# Redesigning a minibinder for a Thioalkalivibrio cyclic nucleotide-binding protein

The target was a cyclic nucleotide-binding protein from the bacterium Thioalkalivibrio. Its binding site was mostly helical, with hydrophobic side chains interspersed among charged ones and a few loop residues alongside.

Target sequence: MNELLAIIKEQPFFEDMAPEHRRLLAACAAKCSYTPGTRLMRDHEPTETFWLIREGQVALESPLREGSVAFQTLGPGDILGWSWLLPPYRASYDARAVTDIHTLRFDAGVLRERMEANPAFGYVLMKHFAALIVQRLQAARLQALDIYSHGGPGHGN

The starting design was a 66-residue minibinder that met this site with two helices, the loop between them and its C-terminal tip.

Starting sequence: SEEDDAGLSPEEKERKAVERLDRYVVKLIKQFHKDFPELDANFTDEEAADSKAKLEAMLMKITPYI

The two are predicted to dock like this:
Amino acid sequence: MNELLAIIKEQPFFEDMAPEHRRLLAACAAKCSYTPGTRLMRDHEPTETFWLIREGQVALESPLREGSVAFQTLGPGDILGWSWLLPPYRASYDARAVTDIHTLRFDAGVLRERMEANPAFGYVLMKHFAALIVQRLQAARLQALDIYSHGGPGHGN
Amino acid sequence: SEEDDAGLSPEEKERKAVERLDRYVVKLIKQFHKDFPELDANFTDEEAADSKAKLEAMLMKITPYI
Repeated sequence: MNELLAIIKEQPFFEDMAPEHRRLLAACAAKCSYTPGTRLMRDHEPTETFWLIREGQVALESPLREGSVAFQTLGPGDILGWSWLLPPYRASYDARAVTDIHTLRFDAGVLRERMEANPAFGYVLMKHFAALIVQRLQAARLQALDIYSHGGPGHGN
Repeated sequence: SEEDDAGLSPEEKERKAVERLDRYVVKLIKQFHKDFPELDANFTDEEAADSKAKLEAMLMKITPYI
């Protein structure tokens, strides 16, 4: 508990959370490590877990007709997984370890229960994830604009 | 060749669609910041639950574009 609290307290994503809220998070967390090539999330699968990346890199990948393409890389301090918060609670992409990675792994099912039982915690945690989601939307928007402005990878139309 | 009738070529239609989507996304981002400013968590349980429900509804509008 104290080690997990110390890790959480030092992470920018959780920076403004009250101490009692960080304890609720720590109670749902465990240290977990993965080797290169491990798939942490698979497109269309239920999301029952999210991760805080402490070391290493994770690639987010979209399926292609054959294979997949990485569209974003996450590193230390980044959160992997937001779809556990919102219906239908399923991943929209794959996530694969590029290097050895060290994480805190969170049980989303238990967290959803704690968010319902403690509405202040529920709002604060959802708002933290909302900021992440909006940041991801802004990045996707700017990438789309760059493609059309620079004649990037085009459709044959 | 078809832009005379509808006023827009296929390329212009696609560009307009991207621009319309971008304006909508910008509007969602602005609404998020307006409705959910950085505030301390001194809400009552009822206020927190209500704000969480509103935030969830906003996020459901956003996530299809990620």

All structures and binding effects described here were predicted by computer, and none was measured. In each round, a script applied one or two changes to the current lead, the best design up to that point. Positions up to 66 below belong to the binder, and higher numbers belong to the target.

## Round 1: D22S

On the binder's first helix, D22 formed a salt bridge with target R141 and lay against both R141 and L145. The predicted interaction with the target was essentially unaffected by D22S, and the starting design remained the lead.

Serine kept both neighbors and hydrogen-bonded to R141. That neutral bond may have made up for the lost charge pair.

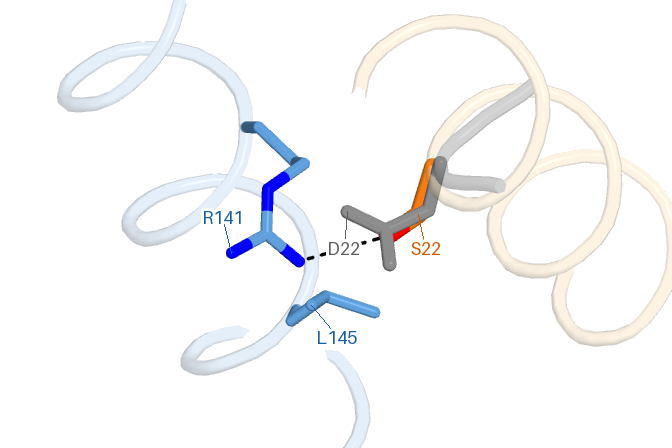
D22S beside target R141 and L145, with the old side chain in gray, the new one in orange and target residues in blue. Throughout, dashed lines are the polar contacts of just the one model drawn; the description keeps to bonds found in a majority of the models.

## Round 2: A48K + K52M

On the second helix, A48 touched target P119, while K52 rested against M115, G122, Y123 and M126 and formed a salt bridge with E116. Under A48K + K52M, the modelled interface became stronger, and this variant became the current lead.

K48 reached A120 as well as P119. M52 gave up the salt bridge but stayed against G122, Y123 and M126. Methionine plausibly suited this largely nonpolar patch because it avoided burying a charge, although neither change was tested alone.

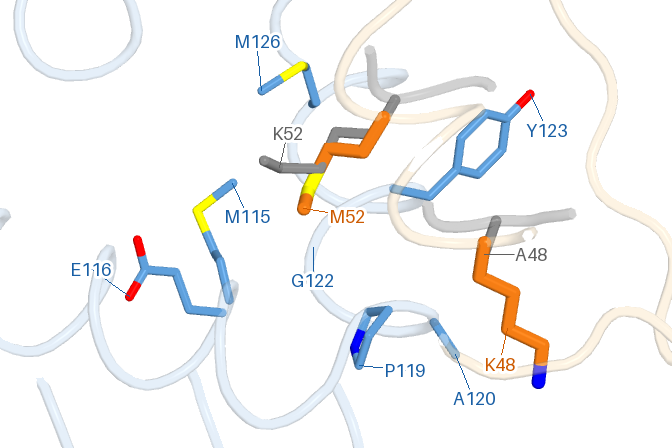
A48K + K52M with target M115, E116, P119, A120, G122, Y123 and M126.

## Round 3: E14A + D22S

On the first helix, E14 leaned on target Y148 and hydrogen-bonded to it, while D22 paired with R141 and touched L145. Introduced into the binder, E14A + D22S severely compromised the predicted affinity.

The variant could not be placed reliably on the target, so its contacts were unknown. Because D22S had been tolerated in the starting design, suspicion fell on E14A or on losing both acidic groups together.

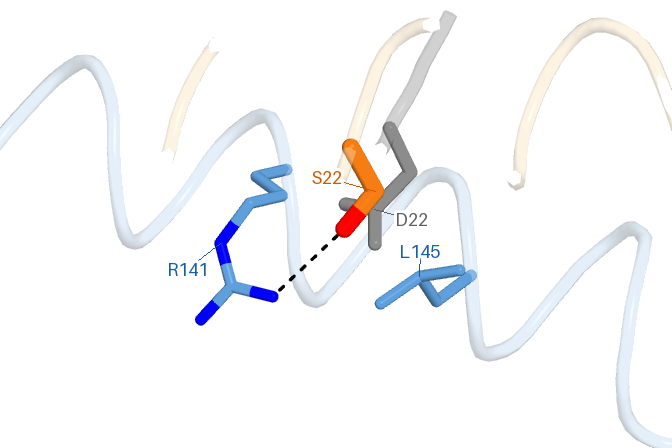
The D22S change with target R141 and L145.

## Round 4: I29F

I29, farther along the first helix, sat against target L137 and Q138. The computed verdict on I29F was that it strongly destabilized binding.

Phenylalanine touched V134 instead, and distant contacts disappeared: E14's hydrogen bond to Y148 and M60's contact with P87. The bulky ring probably did not fit where isoleucine had, shifting the whole binder.

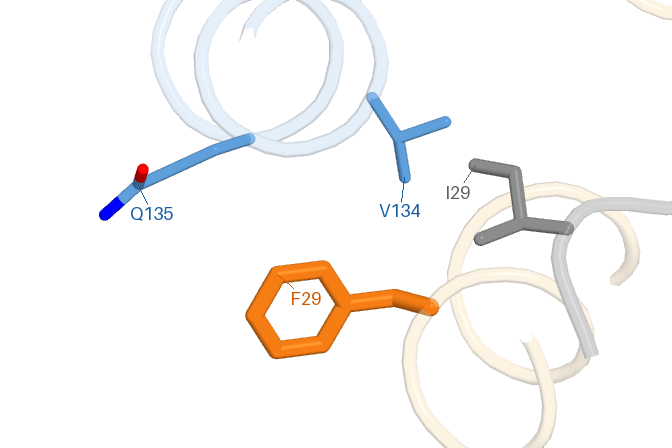
I29F with target V134 and Q135, the old binder overlaid on the new pose.

## Round 5: F36H + S51R

F36, in the binder's connecting loop, lay against target K127, and S51, on the second helix, touched Y123. With F36H + S51R in the variant, the current lead was predicted to be by far the better binder.

No trustworthy bound structure emerged. Histidine may have weakened a nonpolar contact, or arginine may have crowded Y123, but both explanations were guesses.

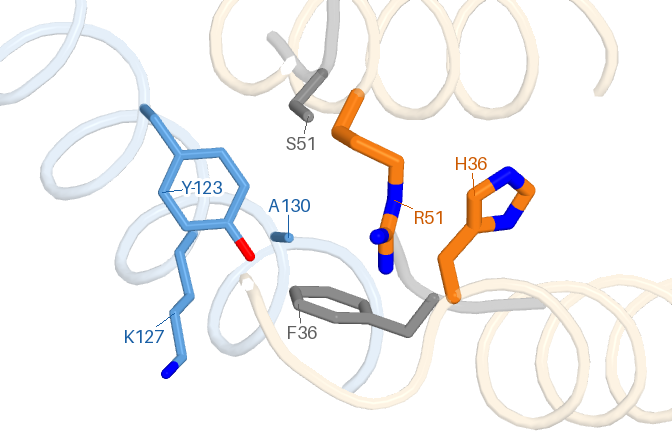
F36H + S51R with target Y123, K127 and A130, the variant overlaid on the earlier design's pose.

## Round 6: E56R

E56, on the second helix, touched target L86 and M126. The prediction for E56R was that binding went up. It joined A48K and K52M in the current lead.

Arginine kept both contacts, adding a salt bridge to target E116 and a hydrogen bond to the backbone of L85. Nearby, binder L59 picked up M126. The charge reversal likely helped by giving E116 a positive partner again, on a side chain long enough to reach the target's loop too.

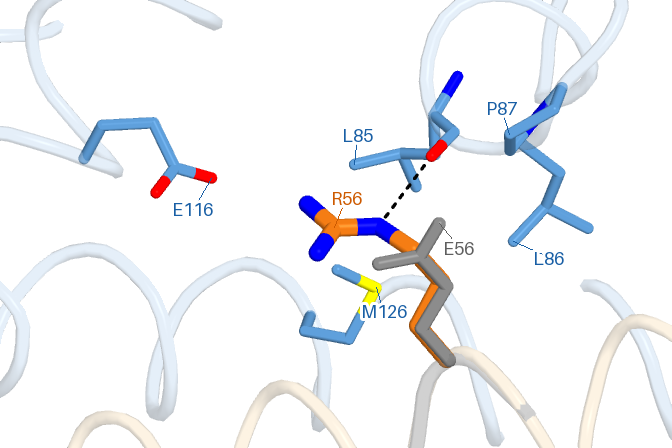
E56R with target L85, L86, P87, E116 and M126.

## Round 7: P37G + F43Y

In the connecting loop, P37 made a backbone hydrogen bond to target Y123, while F43 had no lasting contact with the target. The predicted interaction suffered with P37G + F43Y.

Y43 reached Y123, but G37 only grazed K127, and F36 lost its contact there. Trading rigid proline for flexible glycine may have loosened the loop, though the tyrosine could also have contributed.

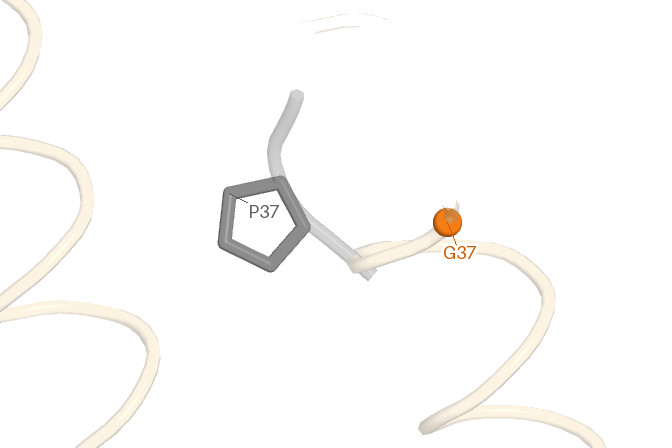
P37G, with the old binder overlaid on the new pose and no target residue near enough to show.

## Round 8: S51A + A53K

S51 rested against target Y123, while A53, on the same helix, made no consistent contact. Under S51A + A53K, the modelled interface became much weaker.

A51 still touched Y123, K53 found no steady partner, and R56 gained a contact with P87. These contacts did not explain the drop.

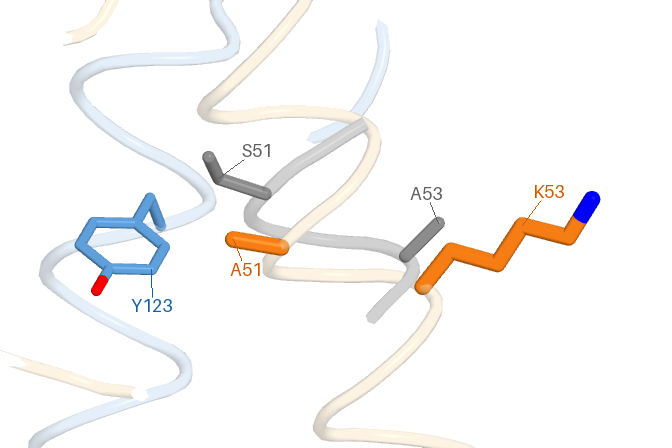
S51A + A53K with target Y123.

## Round 9: F43Y + K48A

Loop residue F43 had no regular target partner, and K48 lay across target P119 and A120. Together, F43Y + K48A left the expected affinity badly compromised.

A48 kept only P119, and Y43 did not settle on the target. F36 exchanged its packing against K127 for a backbone hydrogen bond. The shorter reach at position 48 may have mattered, as may a loop disturbed by tyrosine's hydroxyl.

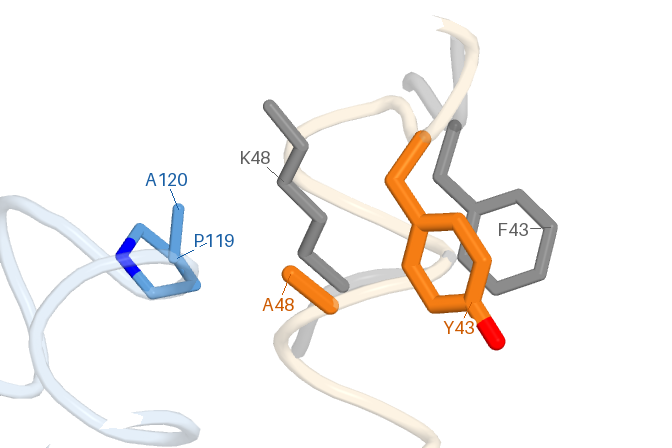
F43Y + K48A with target P119 and A120.

## Round 10: F43Y + D45E

D45, early in the second helix, touched target P119, whereas F43 lacked a stable contact. The computed verdict on F43Y + D45E was a large destabilization of binding.

E45 merely brushed P119, Y43 again had no steady partner, and K48 lost both P119 and A120. This end of the helix seemed to have been displaced, but either change could have been responsible.

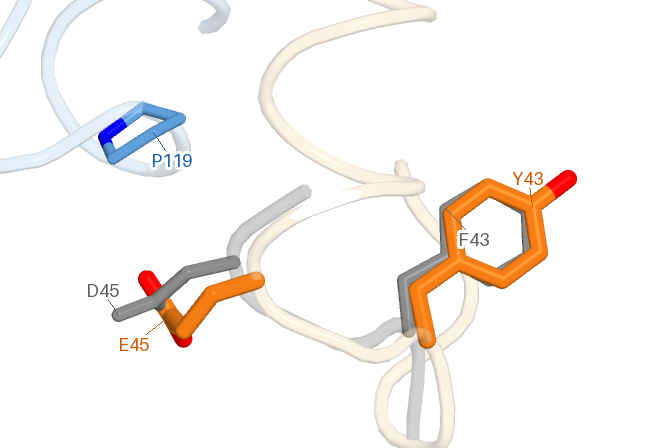
F43Y + D45E with target P119.

## Round 11: E14A + S51A

In the current lead, E14 lay against target Y148 and S51 against Y123. Set against E14A + S51A, the lead was predicted to remain much the better binder.

Both alanines still touched their tyrosines. Elsewhere, some contacts formed while others broke, including I29 with L137 and L55 with A130. The smaller side chains may have let the binder settle differently, but no single cause stood out.

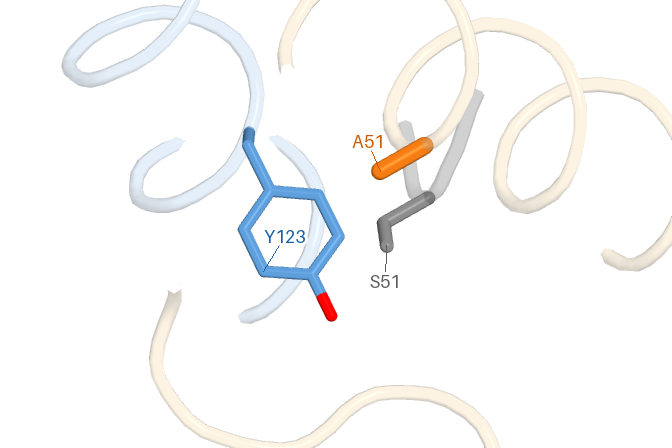
The S51A change with target Y123.

## Round 12: E14A

This round changed only E14, the first-helix neighbor of target Y148. The call for E14A was that predicted binding went sharply down.

Alanine made no persistent target contact, and new contacts from V25, I29 and F32 did not compensate. Position 14 apparently needed more reach or polarity than a methyl group offered. E14A alone could therefore have accounted for the losses in rounds 3 and 11.

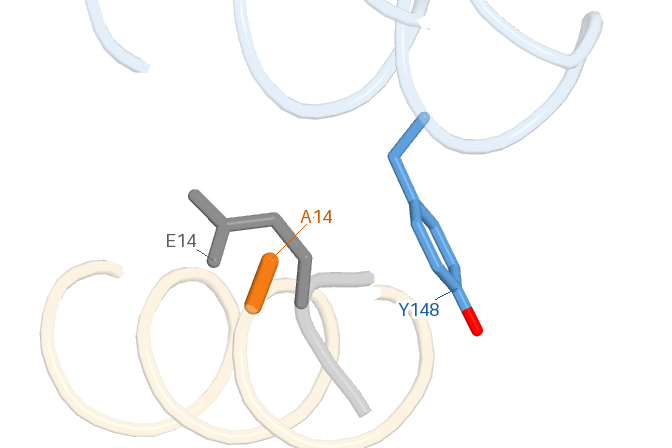
E14A with target Y148.

## Round 13: A49Y + L55I

On the second helix, A49 touched target P119, and L55 nestled among M126, K127 and A130. The modelled interaction between the target and the A49Y + L55I variant suffered.

Y49 lay against E116 and P119 and hydrogen-bonded to the E116 backbone. I55 touched Y123 and M126 but no longer K127 or A130. Isoleucine branches closer to the backbone than leucine and may have filled the space less well, although the bulky tyrosine could not be ruled out.

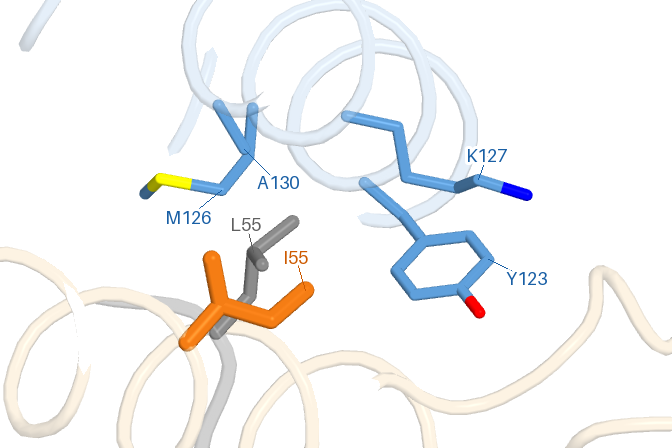
The L55I change with target Y123, M126, K127 and A130.

## Round 14: R56E + I66A

R56 linked target E116 to the L85 backbone while touching L86 and M126. At the binder's tip, I66 contacted W82, R136 and L137. Under R56E + I66A, the predicted interface became far weaker.

E56 retained only M126, and A66 only W82. Undoing round 6 probably explained part of the loss, and trimming the hydrophobic tip may have added to it.

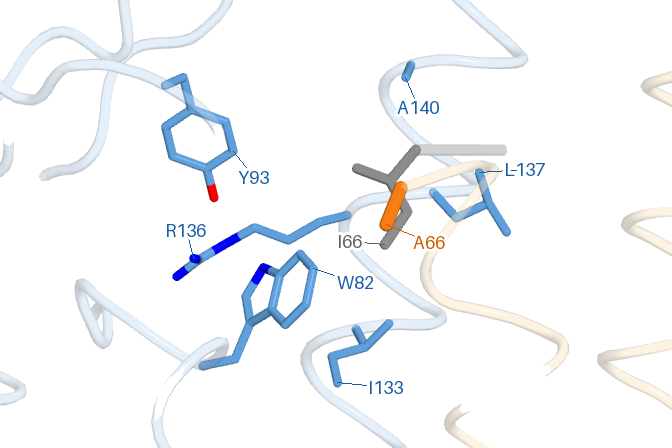
The I66A change with target W82, Y93, I133, R136, L137 and A140.

## Round 15: E14D + H33R

E14 rested on target Y148, while H33, late in the first helix, only skimmed V134. Introduced into the binder, E14D + H33R roughly conserved the predicted affinity, so the lead stayed unchanged.

D14 held on to Y148, and R33 made just glancing contact with V134 and Q138. A shorter acidic residue seemed sufficient at position 14, and position 33 was probably too peripheral to matter much.

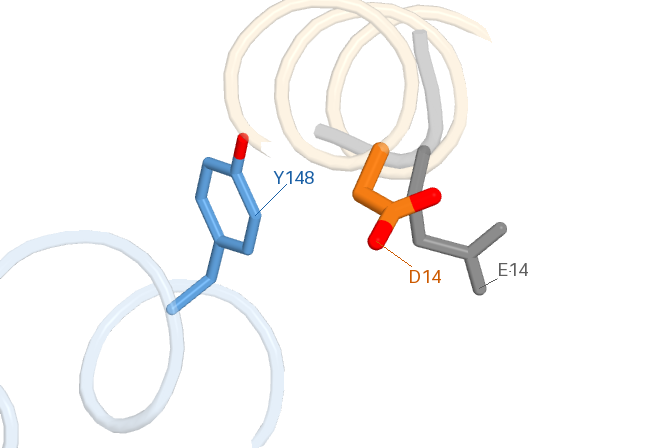
The E14D change with target Y148.

## Round 16: K48A + S51A

On the second helix, K48 covered target P119 and A120, and S51 met Y123. The computed verdict on K48A + S51A was that it destabilized binding.

A48 lost A120. A51 kept Y123, but loop residues P37 and L39 lost their contacts with that tyrosine. Shrinking these side chains may have unsettled the junction of loop and helix, though their separate effects remained unknown.

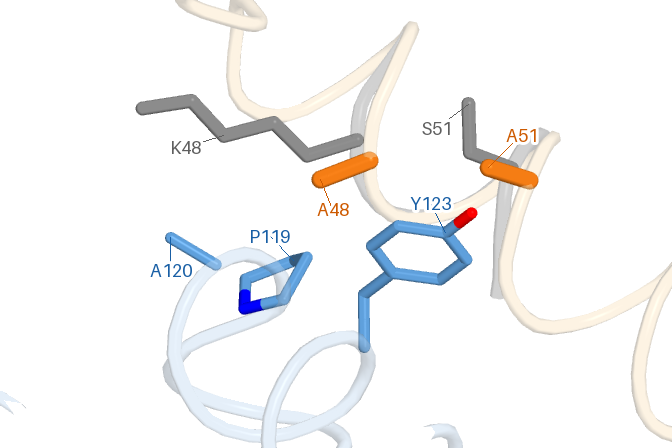
K48A + S51A with target P119, A120 and Y123.

## The final design: A48K + K52M + E56R

The best design overall was the lead from round 6. It was predicted to bind better than the starting design, and its interface was modelled with confidence.

Final sequence: SEEDDAGLSPEEKERKAVERLDRYVVKLIKQFHKDFPELDANFTDEEKADSMAKLRAMLMKITPYI

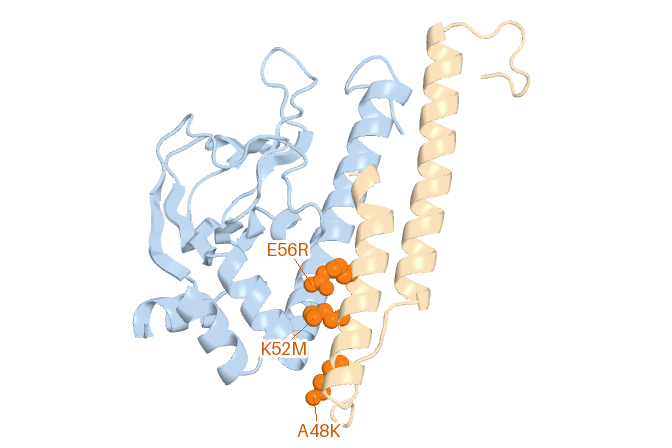
The whole final complex, with the target in pale blue, the binder in pale orange and side chains that differ from the start as orange spheres.

## What this target wants from a binder

The predictions favored a closely fitted hydrophobic center. Binder M52, L55 and L59 surrounded target M126, while V25, I29, F32 and I62 covered the stretch from I133 to Q138. M60, T63 and I66 extended this surface toward target W82, L86 and P87. Shape appeared to matter as much as hydrophobicity, since isoleucine at position 29 fared far better than phenylalanine.

Around that center, the models favored specific polar side chains. The clearest cases were arginine at 56, reaching target E116 and the L85 backbone, and an acidic residue at 14, beside Y148. Lysine at 48 was favored together with methionine at 52. Position 22 accepted either aspartate or serine opposite target R141, at least in the starting design.

The predictions argued most directly against alanine at 14 and phenylalanine at 29. Every variant that altered loop residues F36, P37 or F43, or replaced S51, L55 or I66, also lost predicted affinity. Those changes always came in pairs, so they suggest caution at these positions without establishing that each residue was essential.